Scientist: How does a binder grip a surface where charged side chains sit among aromatic rings and small nonpolar patches? That is the problem at this site on a glutaredoxin-like protein from Bilateria.

The target sequence is: MSAMIPKSRLFTKYPRTYLQNYIGLYSNQLSKLPTLTLYTKDPCPLCDEAKEKLKPFEHRYIFEQVDITAEGNETFHKLYRYDIPVFHFNGEFLMKHRADTDFMEKVLKDYEKKISNKS

The starting minibinder, 92 residues long, is: ESAYERLARLLREKGAEKLAEAVERLGRKVAEEPENYEYIADDFGNIIMYYAYRSENLSESIKRLIREAFDEYGDDPEAFAEALDEVADELQ

In silico complex, binder last:
């Protein structure tokens, strides 16, 4: 858990470190997979349930988790402590409390259409 | 009767059984481990807000009061209990 959260880099927070750890995925940025970020903690049964519901979609995004209780994440803790699971899509708020799979399908279809048209 | 027990009882009367159970369990855990209040309130707060968000038996004003109790007073056990009594007052 805490070992997954390296110190800050030229980005500010844990998601920026994720971008650095995906150097091999930068060549795959040409494939243009979006990032889905789950704000969570241990334990979080609602978060576990939400991850299970999103399993059919898992090949359509890069998945990352942020432990809101980890050292350095106090801002996320204040923001999301009563709302987890909280999901962001490409850094923007997506949904909270649960995974809405109909909504997730729509978001992914719209994104994939947009990226396809740019190719 | 604690604020937690009172609120849970009234929530059950409205048919919000899962939410009532969560509030009741929160009260028991806080009583058993008052030194751990902050962690207990976080754990049960997200469960309680999940059930409140999904409840079909409660008005939007009651759901808002529950949210406000956590947002404004969740870090202060005495103020939080008072806020729960206010929610219970509104349910009566």
């Amino acid at each position: 858990m805490s070992a997954m959260i390296p110190k800050s880099r030229l980005f500010t927070k844990y998601p920026r470190t994720y971008l650095q750890n995906y150097i091999g995925l930068y060549s795959n940025q040409l494939s243009k997979l979006p990032t889905l970020t789950l704000y969570t903690k241990d334990p979080c049964p609602l978060c576990d349930e939400a991850k299970e519901k999103l399993k059919p979609f898992e090949h359509r995004y890069i998945f990352e988790q942020v432990d809101i209780t980890a050292e350095g994440n106090e801002t996320f803790h204040k923001l999301y402590r009563y709302d987890i699971p909280v999901f962001h899509f490409n850094g923007e708020f997506l949904m909270k409390h649960r995974a809405d799979t109909d909504f997730m399908e729509k978001v992914l279809k719209d994104y994939e259409k947009k990226i396809s048209n740019k190719s | 009767e604690s604020a937690y027990e009172r609120l849970a009882r009234l929530l059950r009367e409205k048919g919000a059984e899962k939410l009532a159970e969560a509030v009741e369990r929160l009260g028991r855990k806080v009583a058993e481990e008052p030194e751990n209040y902050e962690y207990i309130a976080d754990d049960f707060g997200n469960i309680i807000m999940y059930y409140a968000y999904r409840s079909e038996n409660l008005s939007e004003s009651i759901k808002r009061l529950i949210r406000e109790a956590f947002d404004e007073y969740g870090d202060d056990p005495e103020a939080f209990a008072e806020a729960l009594d206010e929610v219970a007052d509104e349910l009566q």

Colleague: It has to pair charges and bury nonpolar surface at once, here mainly through its third and fourth helices and a nearby loop. All the structures and binding effects we discuss are computed, not measured.

Scientist: The opening round combines A41G and D43Y in the binder's third helix. What happens?

Colleague: Predicted binding is weaker. Binder Ala41 only grazes target Tyr82, while binder Asp43 forms a salt bridge with target Lys41. The variant cannot be placed reliably. Glycine may loosen the helix and tyrosine removes a charge, but this round cannot separate those effects.

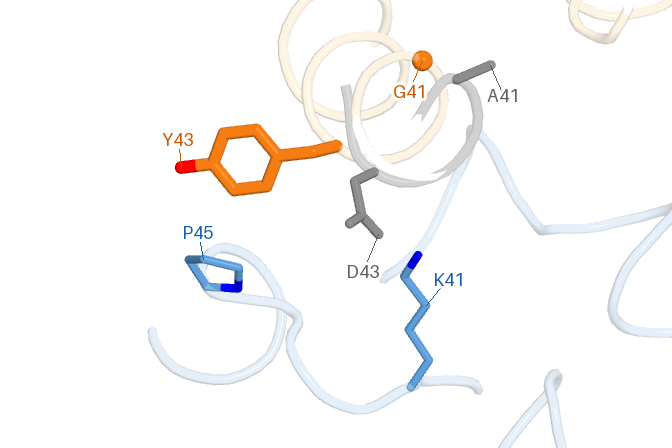
D43Y and A41G are shown with old side chains gray, new ones orange, and target Lys41 and Pro45 blue. These views use one predicted model apiece and draw its polar contacts as dashes; the text counts only contacts that most of the models share.

Scientist: What about G74E, in the loop?

Colleague: Predicted affinity falls. Glycine hardly meets target Tyr82, whereas glutamate hydrogen-bonds to it and pairs with target Arg81. Other contacts appear too, but binder Asp42 loses its hydrogen bond to target His77, and binder Asn46 stops packing against target Ile84. Those losses may outweigh the gains.

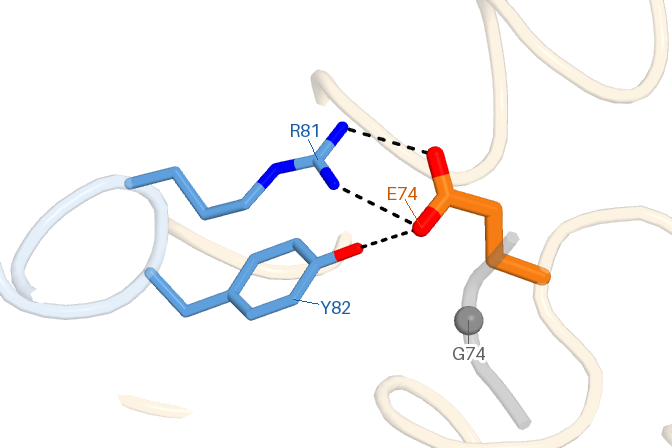
G74E is shown with target Arg81 and Tyr82.

Scientist: And D42T, in the third helix?

Colleague: It is expected to hurt. Aspartate hydrogen-bonds to target His77 and forms a salt bridge with target Arg81. Threonine offers only a hydrogen bond to that arginine, and the binder shifts, suggesting that the carboxylate helps position it.

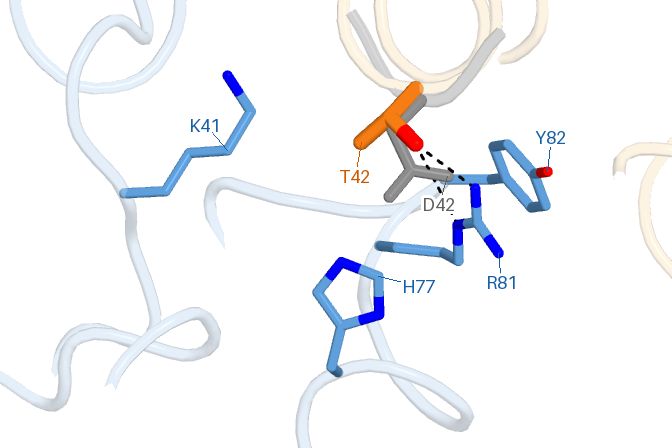
D42T is shown with target Lys41, His77, Arg81 and Tyr82.

Scientist: How do I40L and A41K fare together?

Colleague: Predicted affinity is about unchanged, so the starting design remains the current lead. Neither side chain at binder position 40 holds a steady contact. The new lysine packs against target Tyr82 and hydrogen-bonds to it, but approaches target Arg81, where repulsion may cancel the benefit.

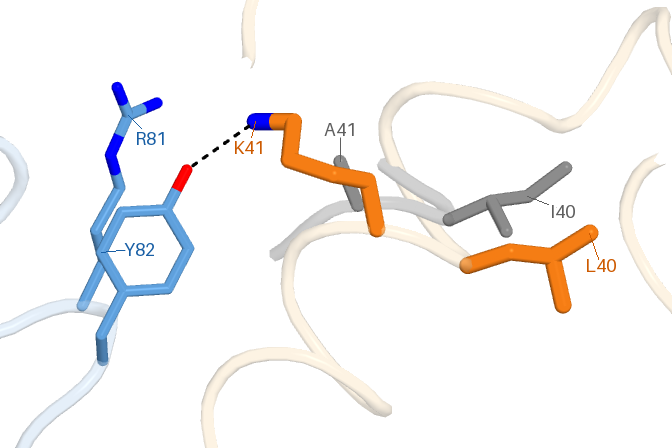
A41K and I40L are shown with target Arg81 and Tyr82.

Scientist: What does D42W do?

Colleague: Predicted binding is far weaker, with no dependable bound arrangement. Tryptophan lacks the charge that pairs aspartate with target Arg81, and it may be too bulky beside target His77.

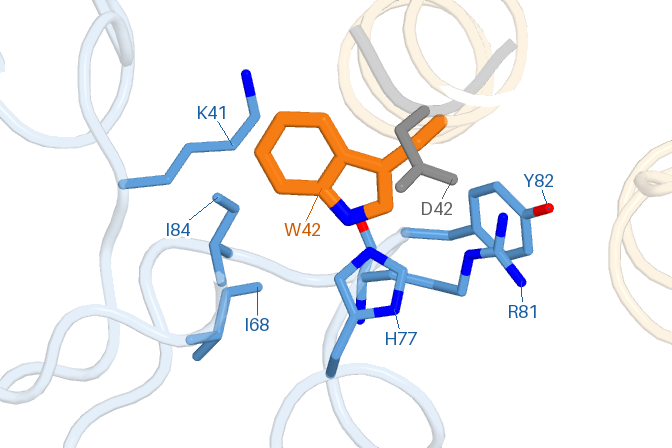
D42W is overlaid on the earlier design's pose, near target His77, Arg81 and Tyr82.

Scientist: And N46F with D75G?

Colleague: Predicted affinity falls sharply. In the current lead, Asn46 hydrogen-bonds to the backbone of target Ile84, and the loop's Asp75 pairs with target Arg81. Neither replacement has a side chain able to do the same. The variant's placement is uncertain, as is each edit's share of the loss.

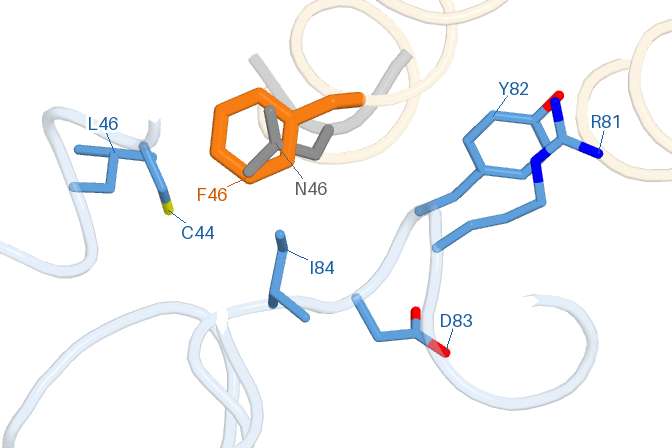
N46F is shown with target residues including Tyr82, Asp83 and Ile84.

Scientist: What comes of pairing D43Y with Y53N?

Colleague: That is expected to hurt badly, and no convincing complex emerges. It removes both the acid facing target Lys41 and the ring resting on target His97, plausibly loosening the third helix's hold at separate points.

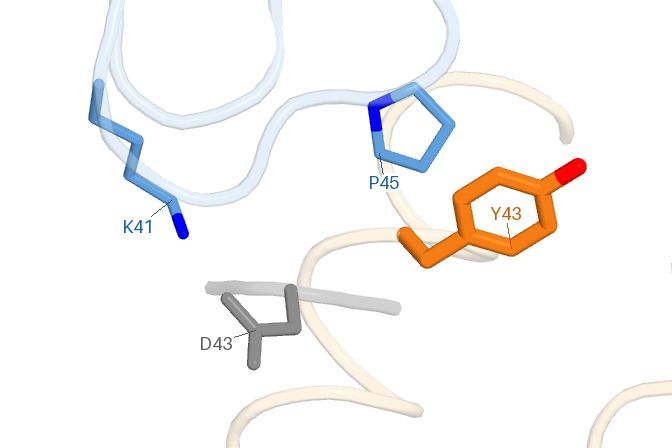
D43Y is shown with target Lys41 and Pro45.

Scientist: And D43Y alone?

Colleague: Predicted binding is weaker. The tyrosine lies against target Pro45, and binder Tyr39 reaches target Pro43, but the salt bridge to target Lys41 goes. Binder Asp42 also loses its hydrogen bond to target His77, and binder Tyr50 leaves target Leu46. The new packing apparently cannot repay that.

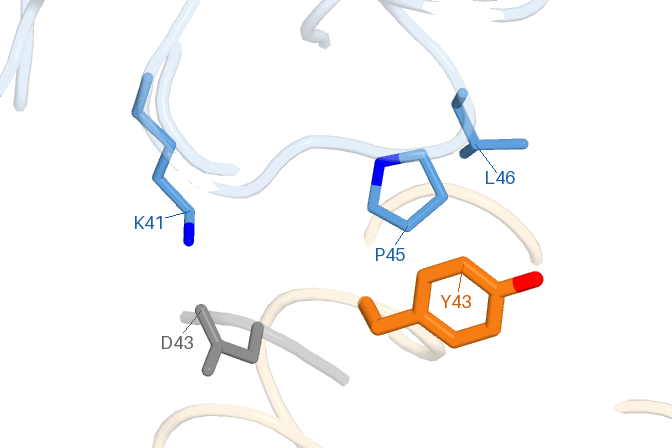
D43Y is shown with target Lys41, Pro45 and Leu46.

Scientist: What happens with N46S, midway along the third helix?

Colleague: Predicted affinity rises greatly, and this becomes the current lead. Serine gives up asparagine's hydrogen bond to the backbone of target Ile84, yet nestles against that residue and target Tyr82. Binder Asp43 also gains contact with target Pro43. A smaller side chain may let the helix sit more snugly.

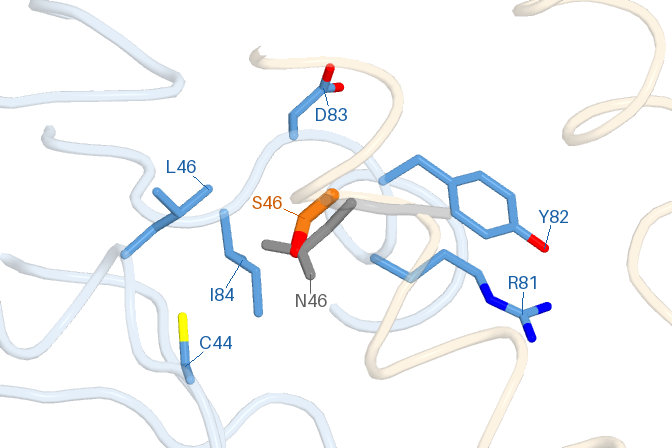
N46S is shown with target residues including Tyr82, Asp83 and Ile84.

Scientist: With Ser46 carried forward, what does R54W do?

Colleague: Predicted binding stays much the same, and the replacement is not kept. Arginine sits near the like charge of target Arg98, whereas tryptophan packs against that residue. However, binder Ser46 loses contact with target Ile84, perhaps offsetting the gain.

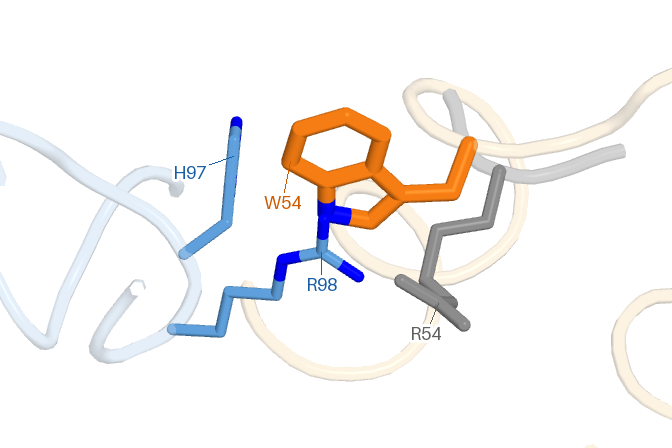
R54W is shown with target His97 and Arg98.

Scientist: What about R67A and D71E, in the fourth helix?

Colleague: Predicted affinity drops steeply. Alanine loses arginine's salt bridge to target Asp83, while either acid at binder position 71 merely brushes target Tyr82. Packing against target Pro43 and Ile84 also goes. The broken bridge is a likely cause, though neither replacement is tried alone.

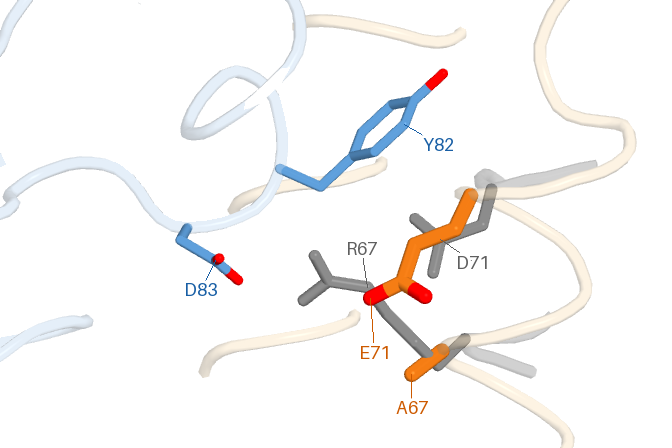
R67A and D71E are shown with target Tyr82 and Asp83.

Scientist: And D43Y together with F70L?

Colleague: Predicted binding is much weaker. Leucine, like phenylalanine, rests on target Tyr82. The new tyrosine covers target Pro43 and Pro45 but again forfeits the bridge to target Lys41, and binder Ser46 slips off target Ile84. That fits the result for D43Y alone, although F70L may contribute.

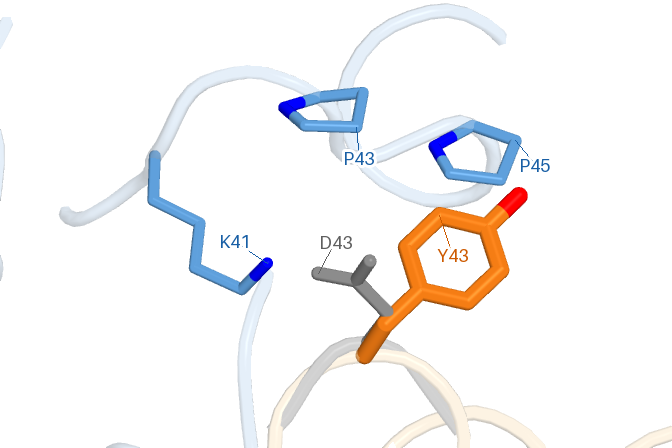
D43Y is shown with target Lys41, Pro43 and Pro45.

Scientist: How does the round with S46V and Y50L go?

Colleague: The pair is expected to hurt greatly, leaving no trustworthy placement. Binder Tyr50 spans target Leu46, His97 and Arg98, which leucine may be too small to do. Branched valine might also crowd serine's spot beside target Tyr82 and Ile84.

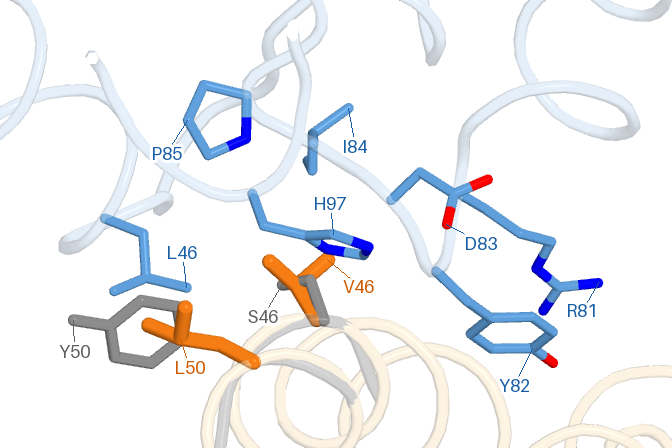
S46V and Y50L are overlaid on the earlier design's pose, near target Leu46, Tyr82, Ile84 and His97.

Scientist: What about S46M with I47K?

Colleague: Predicted affinity falls a long way, and the bound geometry is unresolved. Methionine needs more room than serine, while lysine brings a charge to where binder Ile47 meets nonpolar target Leu46. Either could spoil the fit.

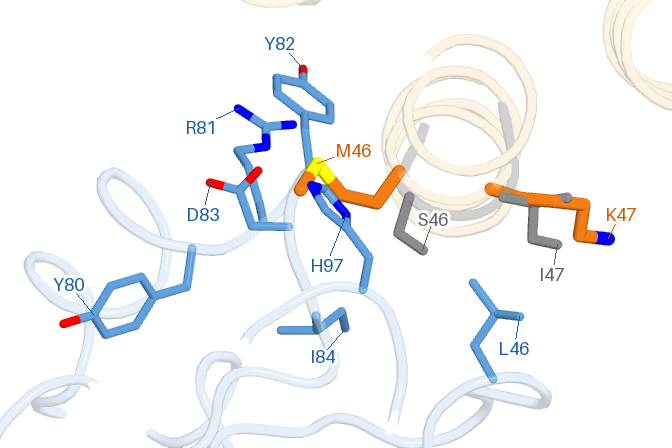
S46M and I47K are overlaid on the earlier design's pose, near target Leu46, Tyr82 and Ile84.

Scientist: And Y53D, farther along that helix?

Colleague: Predicted binding weakens. Tyrosine lies against target His97, which aspartate scarcely reaches, and contacts with target Pro43 and Ile84 disappear. The broad ring probably helps keep the helix seated.

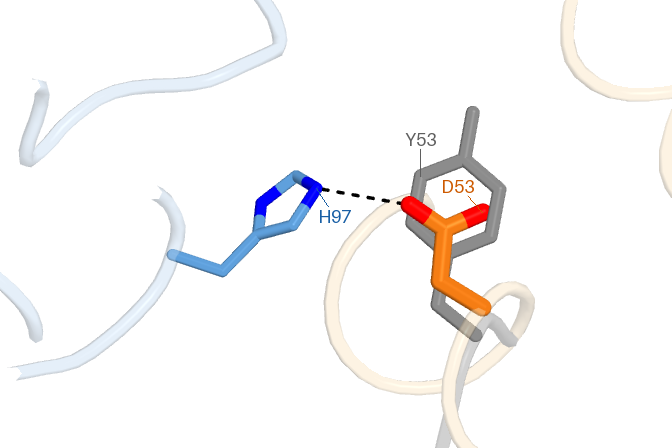
Y53D is shown with target His97.

Scientist: What does R54V change?

Colleague: Predicted affinity holds about level, so the current lead stands. Valine removes the positive charge near target Arg98 and makes no lasting contact. Together with the tryptophan result, this suggests the repulsion costs little.

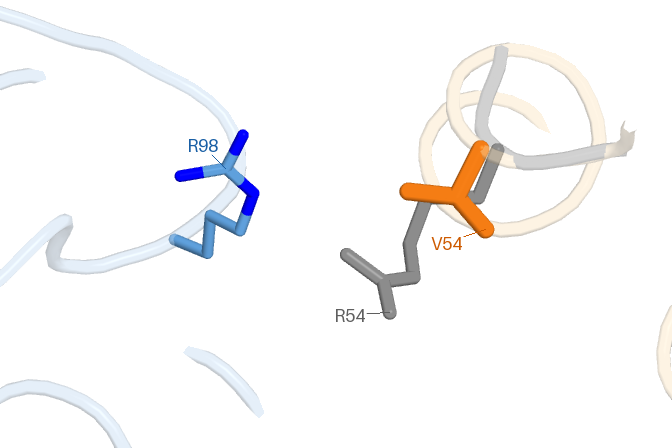
R54V is shown with target Arg98.

Scientist: And A41I with F70M?

Colleague: The pair is expected to help, and both replacements enter the current lead. Methionine takes over phenylalanine's packing against target Tyr82. Isoleucine skims that ring, as alanine does, and also target Arg81. Such similar contacts do not explain the gain or show which replacement supplies it.

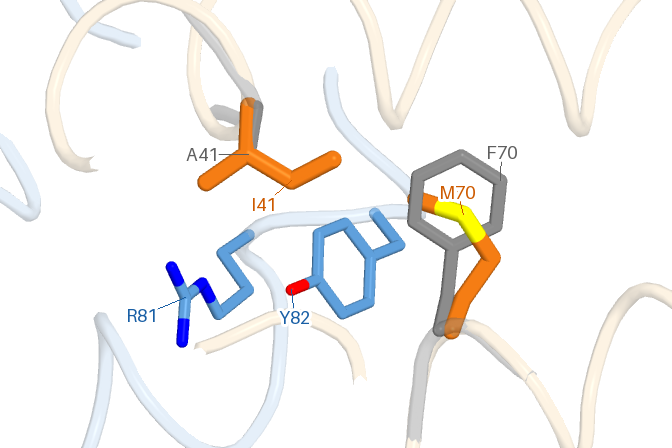
F70M and A41I are shown with target Arg81 and Tyr82.

Scientist: Which design comes out best overall?

Colleague: The one carrying A41I, N46S and F70M. Its interface is confidently modelled, and its predicted binding is far stronger than the starting design's.

Its sequence is: ESAYERLARLLREKGAEKLAEAVERLGRKVAEEPENYEYIIDDFGSIIMYYAYRSENLSESIKRLIREAMDEYGDDPEAFAEALDEVADELQ

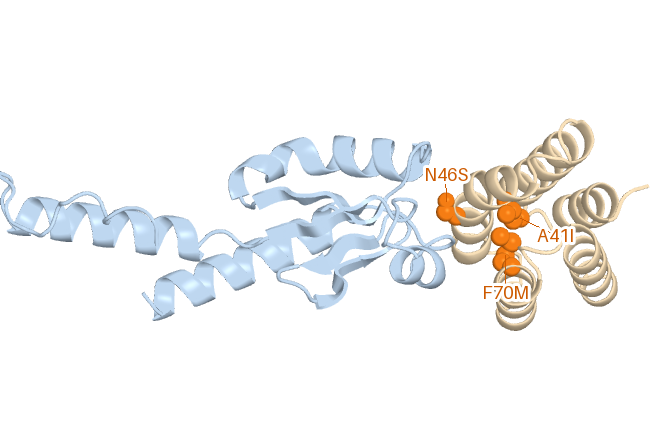
The final complex is shown with the target pale blue, the binder pale orange, and side chains that differ from the start as orange spheres.

Scientist: So what does this target want from a binder?

Colleague: The predictions favor a small side chain at binder position 46, with serine fitting against target Tyr82 and Ile84. Around it they favor nonpolar and aromatic packing: binder Ile47 on target Leu46, binder Tyr50 across target Leu46, His97 and Arg98, binder Tyr53 on target His97, and binder Met70 on target Tyr82. The methionine is favored in company with binder Ile41, and positions 47 and 50 are changed only in paired replacements.

They also favor complementary charges: binder Asp42 and Asp75 toward target Arg81, binder Asp43 toward target Lys41, and binder Arg67 toward target Asp83. Single replacements support the two aspartates on the third helix most directly. Binder position 54 tolerates quite different side chains.

The predictions argue against trading those helix acids for large rings, swapping binder Tyr53 for a short acid, and probably adding bulk at binder position 46. An extra contact is not expected to help if it unsettles the ones already there.